A phenylalanine near the C-terminal end of the target, in a loop beside two glycines, is the landmark of this site. The target is a ketosteroid isomerase-like protein from Sphingomonadaceae, and the binder is a nanobody. Every structure and every effect on binding described here is a computational prediction; none was measured in an experiment.

Target sequence: MPNLATIETLGERFAAALGAGDIAALDALFAPDFEVWYNFSDATLDRKQALTFFQSYFTAVQVRFRNVRRLPTPDGWVQQHRVDARGADGFRIDNLPAIIVFTLRDDRIARIEEYLDSAQTGGFDASTMTAG

Starting nanobody: QVQLVESVGGLVQPGDSLRLSCAASGPYAIIAASAWFRQVPGKEREFVSHIDLFGDTKYADSVEGRFTISRDSAKRTVYLQMNTLAPEDTAAYYCAAVNFFVRNPRDPRDYSSWGQGTLVTVSS

The two are predicted to dock like this:
């Protein structure tokens, strides 16, 4: 089980890197075989795909986590928080609840599993698409 | 909400080429995938082509080798180059987009934003 100081340090570095759009700082936190999964797509991105997505998203959108609660697990932690986000042309997310499950290996983040309601991520119609 | 606007289609002859564009505007974070679908009146909307954030492309069997999807991120625009057009390509063409990765890129239900459609007619 990772100690609380390690969880806090990694969690704070992760949040700071996201908020700054600092992809190099994110990359430094990840294990060599890092991957990320999102509940709404049921898709797993490998390390290269994940960094491409993070580069695209977090350089376009400034993200801030609020009400962070970190719950240790045997190999990482679960984080509950609220997401605020701001981007160009009035793009915004306000108070979006999310859960991230972090898995560690050798004090690096090896896997992220994120659960959120994708309909609340802004900018796109959450309705089911019509067949025309 | 993001808005998608297709270019004007047209009336062309068999064997001709035509390039459609789809411009995105309004507030959004990213477009993780874009696609083209087409529909003939009385039939279901048919998958044509898909491109994702990683540059991977997919095509319907009926258009592979003749159509090319591409993206210009600086212009926020997706293109469909349609070569060697035939009468069976006559349809309303719709662009579609989504802000997250899709489970099935060929399924129109996986896209959350759509253009109004543009008519392409290939004369016989």

Residues are numbered sequentially along each chain shown. The landmark is the target's Phe124. In the starting model, the binder's Gln1, Val2, Tyr28, Ile31, Asn99 and Ser113 all pack against it. Elsewhere, binder CDR1 and CDR2 residues lie on the target's helical residues Phe53, Ser56 and Tyr57, while CDR3 also reaches Phe40, Ser41 and Leu45. This nanobody is the first template.

**Ile30→Tyr**

What happens when the CDR1 residue Ile30 becomes an aromatic residue with a polar hydroxyl? The substitution is predicted to be very harmful, so the template stays as it is. Ile30 packs among the target's Phe53, Ser56 and Tyr57. The mutant has no reliably modelled placement, so Tyr30's contacts cannot be read. Tyrosine's greater size may be the difficulty in a space that isoleucine already fills.

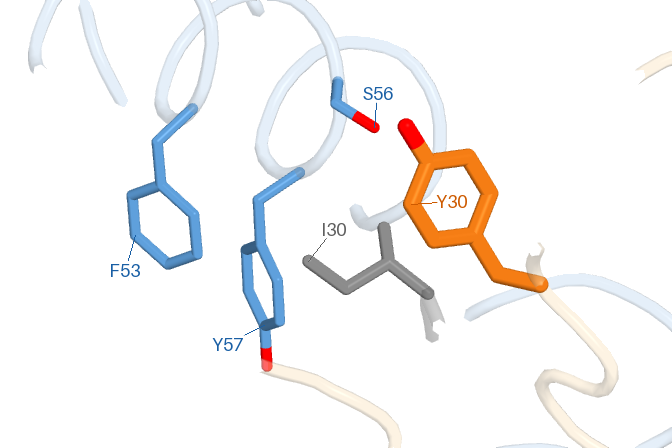
Ile30→Tyr, laid onto the template's pose, with the old side chain gray, the new one orange and the target's Phe53, Ser56 and Tyr57 blue. Here and below, any dashes link polar atoms that lie close in one sampled model; the description keeps to bonds found in a majority of the models.

**Gly26→Ser with Arg103→Glu**

Can CDR1 take a small polar residue at position 26 while CDR3 swaps a positive charge for a negative one at 103? This pair is expected to reduce affinity greatly, and the template is kept. Gly26 only grazes the target's Asp89. Arg103 packs on the target's Ser41, and its side chain hydrogen-bonds to that residue's backbone. The mutant's binding position is unreliable in the model. Glutamate's negative charge is probably unwelcome beside the target's acidic Asp42, but the two substitutions are not separated.

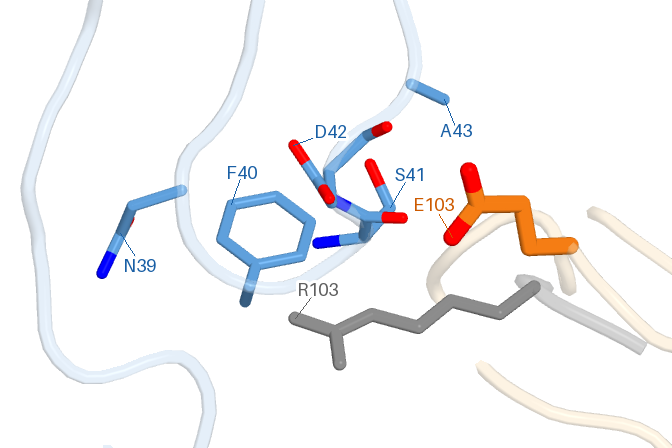
Arg103→Glu, laid onto the template's pose, near the target's Asn39, Phe40, Ser41, Asp42 and Ala43.

**Phe54→Asn with Arg109→Lys**

Does CDR2 need its aromatic ring at 54, if CDR3 also changes one positive residue for another at 109? The double mutant is expected to hurt binding badly, and it is not carried forward. Phe54 packs on the target's Leu45, Gln49 and Thr52, whereas Arg109 has no lasting contact with the target. No trustworthy interface is modelled for the mutant. Losing a large nonpolar surface at 54 is a likely contributor, though the lysine's share is unknown.

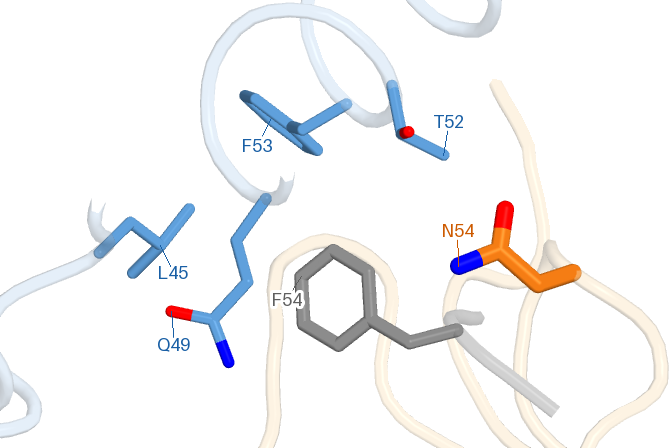
Phe54→Asn beside the target's Leu45, Gln49, Thr52 and Phe53.

**Asn99→Val**

Would a nonpolar residue at CDR3 position 99 sit better against Phe124? It is predicted to be strongly harmful, so Asn99 remains. In the template, Asn99 packs on the target's Phe124. The model gives no dependable placement for Val99, leaving its contacts unknown. Valine lacks asparagine's polar side chain, which may matter here, but the template's packing contact alone does not prove it.

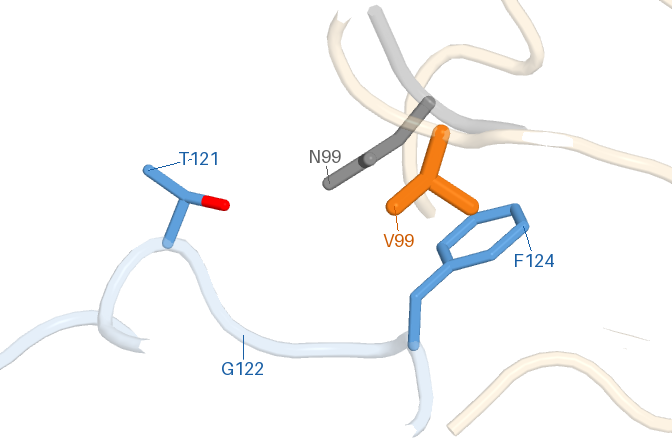
Asn99→Val, laid onto the template's pose, near the target's Thr121, Gly122 and Phe124.

**Tyr111→His with Ser112→Gly**

Can the end of CDR3 do with less side chain, with histidine at 111 and glycine at 112? Affinity is expected to fall sharply, and the template again stands. Tyr111 makes no stable contact with the target, and Ser112 just brushes its Phe124 and Asp125. The mutant's position on the target cannot be modelled with confidence. Glycine removes what little side chain Ser112 offers, but either substitution, or both, could be responsible.

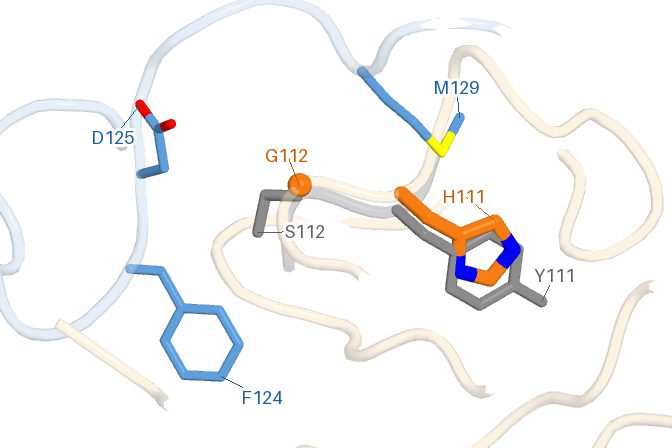
Tyr111→His and Ser112→Gly, laid onto the template's pose, near the target's Phe124, Asp125 and Met129.

**Ser112→Ile**

What if position 112 gains a larger, nonpolar side chain instead? This substitution is predicted to be helpful, and the mutant becomes the new template. Ser112 only skims the target's Phe124 and Asp125; Ile112 packs firmly on both and on Ala126. Nearby, the binder's Gln1 shifts its packing from Phe124 to Asp125. The likely gain is the extra nonpolar surface that isoleucine lays against the target's Phe124 and Ala126.

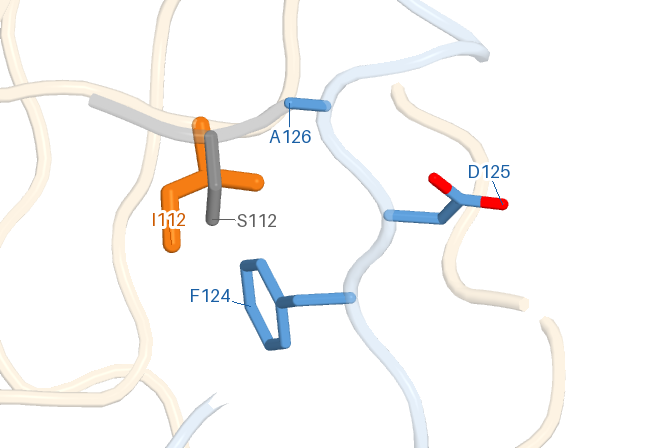
Ser112→Ile beside the target's Phe124, Asp125 and Ala126.

**Phe101→Pro**

With Ile112 in place, must CDR3 position 101 be aromatic? Apparently not: the substitution is expected to enhance affinity, and Pro101 joins the template. Phe101 packs on the target's Leu45 and Phe53, and the smaller proline packs on the same two residues. In CDR2, the binder's Leu53 gives up Ser56 and gains Thr52. These contacts are nearly an even trade, so they do not explain the improvement.

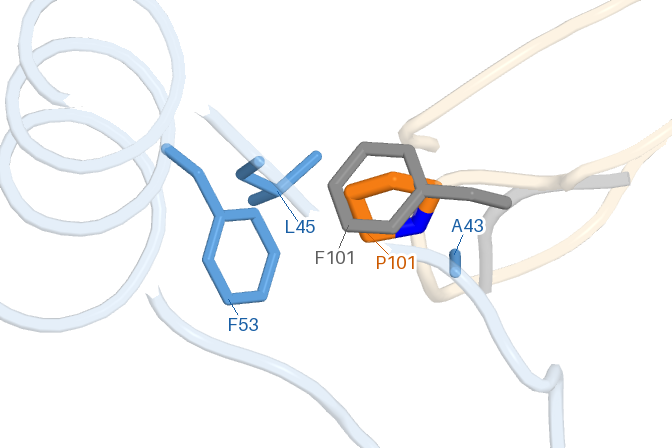
Phe101→Pro beside the target's Ala43, Leu45 and Phe53.

**Val102→Ile with Arg103→Lys**

Can CDR3 exchange one nonpolar residue for a larger one at 102, and one positive residue for another at 103? Together these substitutions are predicted to help, and both are carried forward. At 102, either residue merely grazes the target's Ala43. At 103, arginine in the current template packs on the target's Asp42 and forms a salt bridge with it, and lysine does the same. The binder's Ala97 now packs on Phe124, too. Keeping the positive charge plausibly preserves the Asp42 contact, but which substitution brings the gain is unresolved.

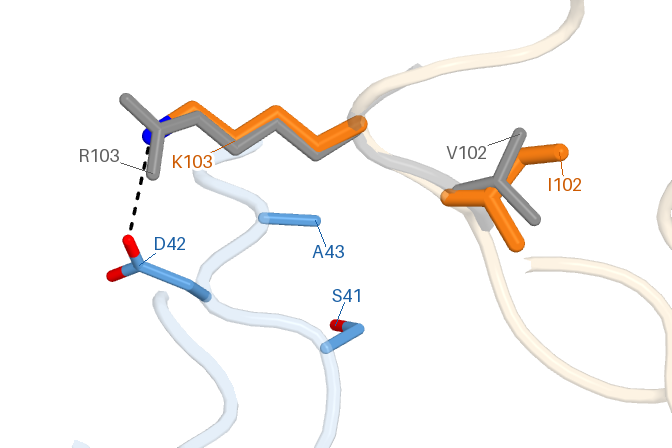
Val102→Ile and Arg103→Lys near the target's Ser41, Asp42 and Ala43.

**Ala97→Ser**

Is a small hydroxyl tolerated at CDR3 position 97? It is expected to reduce affinity greatly, so alanine stays. Ala97 packs on the target's Phe124; Ser97 keeps no steady contact. The binder's Gln1 and Val2 also lose contacts with Gly123, including Val2's backbone pairing, and Val2 leaves Phe124. Ile112 gains Gly123, which does not appear to compensate. Serine's polarity may suit the aromatic Phe124 less well.

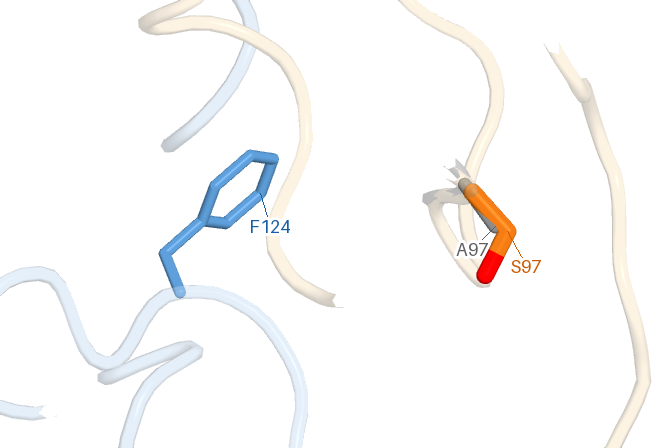
Ala97→Ser beside the target's Phe124.

**Gly26→Arg**

Could a positive side chain at CDR1 position 26 exploit the target's acidic Asp89? The prediction says no: the mutant is strongly harmful, and the template is unchanged. Gly26 lightly touches Asp89, but Arg26 settles on no target residue. Meanwhile, the binder's Gln1 loses Gly123, and both Val2 and Ala97 lose Phe124. Arginine's bulk may be disruptive here, while its charge finds no modelled partner.

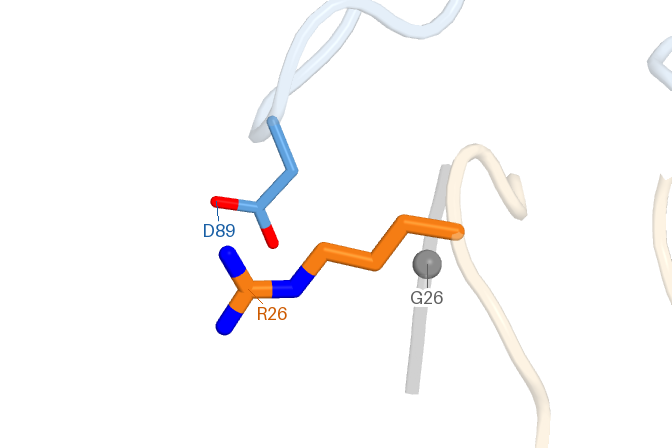
Gly26→Arg near the target's Asp89.

**Gly26→Arg with Lys103→Val**

Does the same arginine fare differently if CDR3 position 103 becomes nonpolar? This pair is also predicted to be very harmful, and neither substitution is kept. The binder shifts on the target. Arg26 now packs on Phe124, and Val103 packs on Asp42 and Ala43, but Lys103's salt bridge with Asp42 is gone. Asn99 gains a side-chain hydrogen bond to the backbone of Thr121, while Gln1 and Val2 lose their contacts with Gly123, and Val2 also loses Phe124. Losing the positive charge at 103 may hurt, but Gly26→Arg is already harmful alone.

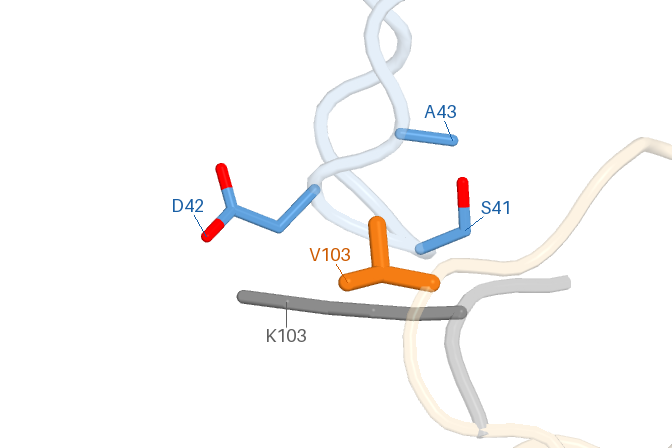
Lys103→Val near the target's Ser41, Asp42 and Ala43.

**Ala97→Tyr**

If position 97 faces Phe124, would an aromatic residue serve it better than alanine? The substitution is expected to hurt severely, so Ala97 is retained. Tyr97 does not hold the Phe124 contact that alanine makes. The binder's Gln1 and Val2 lose Gly123, and Tyr28 loses Phe124. Tyrosine is probably too large for this position.

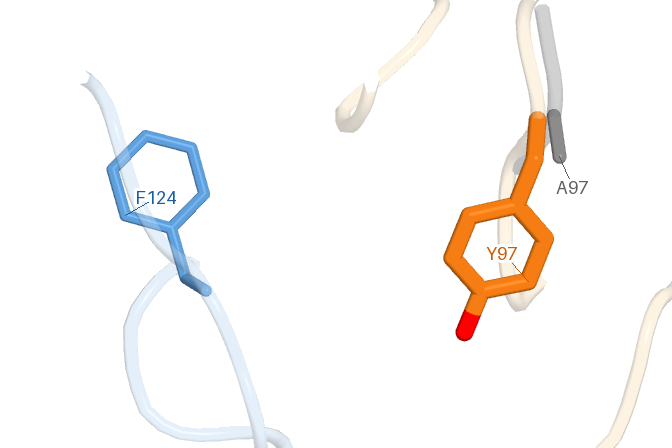
Ala97→Tyr beside the target's Phe124.

**Pro101→Glu**

Can position 101 carry a negative charge? It is predicted to be highly harmful, and proline remains in the template. Pro101 packs on the target's Leu45 and Phe53, and its backbone hydrogen-bonds to Ser41. The mutant's placement is too uncertain to show what Glu101 touches. A charged side chain is likely a poor match for nonpolar Leu45 and Phe53.

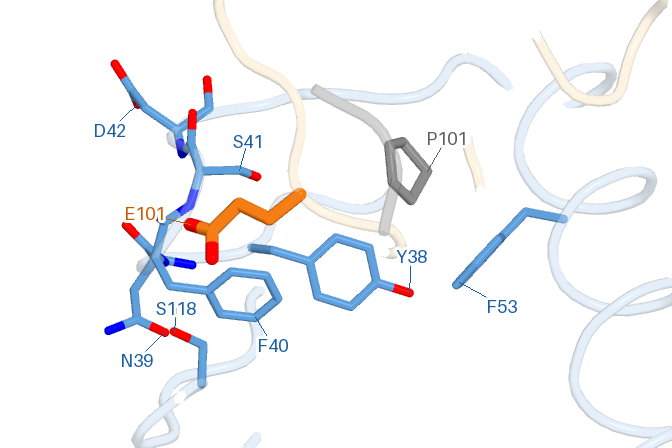
Pro101→Glu, laid onto the template's pose, near the target's Tyr38, Asn39, Phe40, Ser41, Asp42, Phe53 and Ser118.

**Val98→Thr**

Does a polar residue of similar size work at CDR3 position 98? Affinity is expected to drop greatly, and Val98 stays. Yet both valine and threonine only skim the target's Phe124, and no other contact changes. Threonine's added polarity is a possible cause, but the contacts leave the size of the loss unexplained.

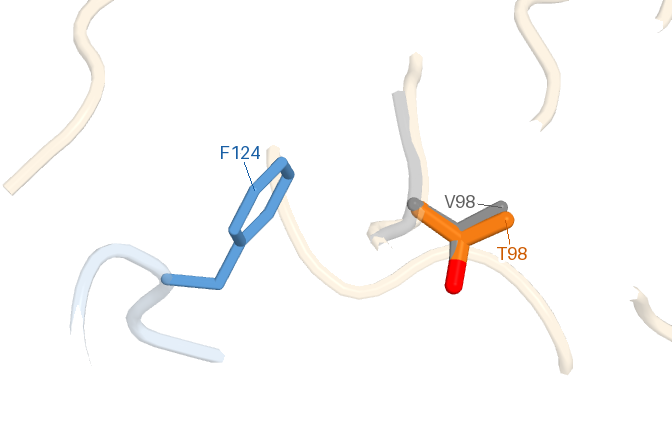
Val98→Thr near the target's Phe124.

**Tyr28→Leu**

Is the aromatic ring at CDR1 position 28 essential? The substitution is predicted to be harmless, with about the same affinity, so the template is not replaced. Tyr28 packs on the target's Phe124, whereas Leu28 lightly touches Phe91 and Gly123. Gln1 and Val2 lose contacts with Gly123, and Ala97 loses Phe124. Those losses would suggest a penalty, so the contacts do not account for the neutral result.

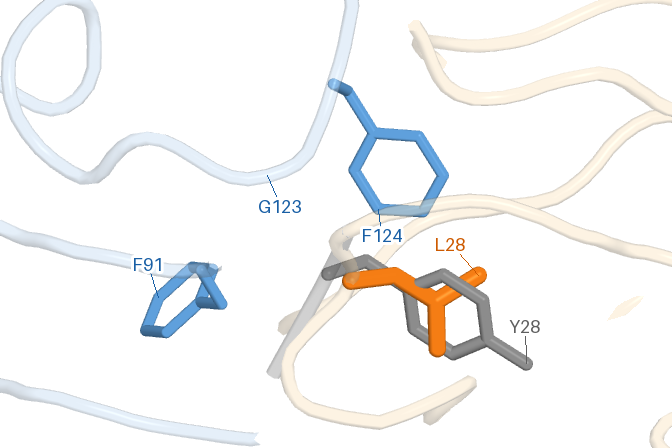
Tyr28→Leu near the target's Phe91, Gly123 and Phe124.

**Tyr28→Phe**

What if only the hydroxyl at position 28 is removed and the ring is kept? Again, little change in affinity is expected, and Tyr28 stays. Phe28 leaves Phe124 and just grazes the target's Ala88 and Phe91. Gln1 and Val2 lose Gly123, and Val2 loses Phe124. Neither the hydroxyl nor the ring seems essential here, although the contact losses again fail to explain the even result.

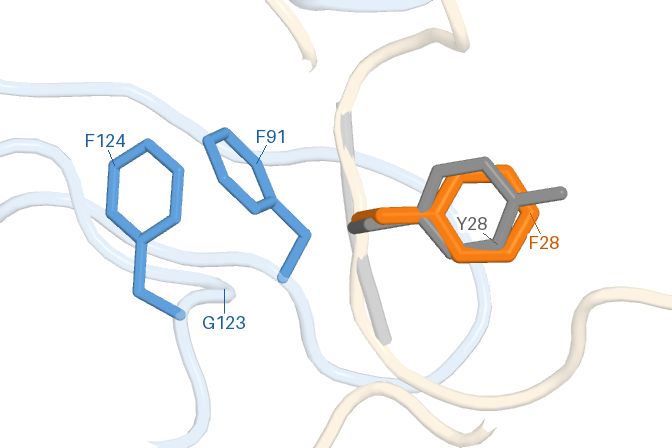
Tyr28→Phe near the target's Phe91, Gly123 and Phe124.

**What this target wants from a binder**

The best design overall is the template carrying Ser112→Ile, Phe101→Pro, Val102→Ile and Arg103→Lys. It is predicted to bind far better than the starting nanobody, with a confidently modelled interface.

Final nanobody: QVQLVESVGGLVQPGDSLRLSCAASGPYAIIAASAWFRQVPGKEREFVSHIDLFGDTKYADSVEGRFTISRDSAKRTVYLQMNTLAPEDTAAYYCAAVNFPIKNPRDPRDYISWGQGTLVTVSS

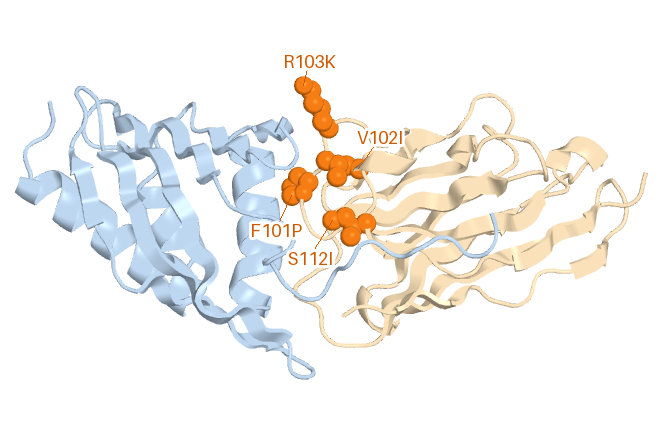
The whole final complex, with the target pale blue, the binder pale orange and the side chains that differ from the start shown as orange spheres.

The predictions favor close, mostly nonpolar packing around the target's Phe124. At binder position 112, isoleucine is favored over serine; glycine fails, though only alongside Tyr111→His. Position 97 favors small, nonpolar alanine over serine or tyrosine. Position 98 favors valine over threonine, and position 99 favors asparagine over valine. Position 28 is tolerant: tyrosine, phenylalanine and leucine fare about equally.

Against the target's Leu45 and Phe53, proline at 101 is favored over phenylalanine, and glutamate is best avoided. Isoleucine at 30 is favored over tyrosine. Phenylalanine at 54 looks valuable, but its replacement was tried only together with a change at 109.

Near the target's Asp42, a positive residue at 103 appears suitable. Glutamate and valine there both accompany harmful results, but each came with a change at 26. At 26 itself, glycine is favored over arginine; serine was tried only with glutamate at 103, so its own effect remains open. The benefit of isoleucine at 102 is likewise uncertain, because it arrived with lysine at 103.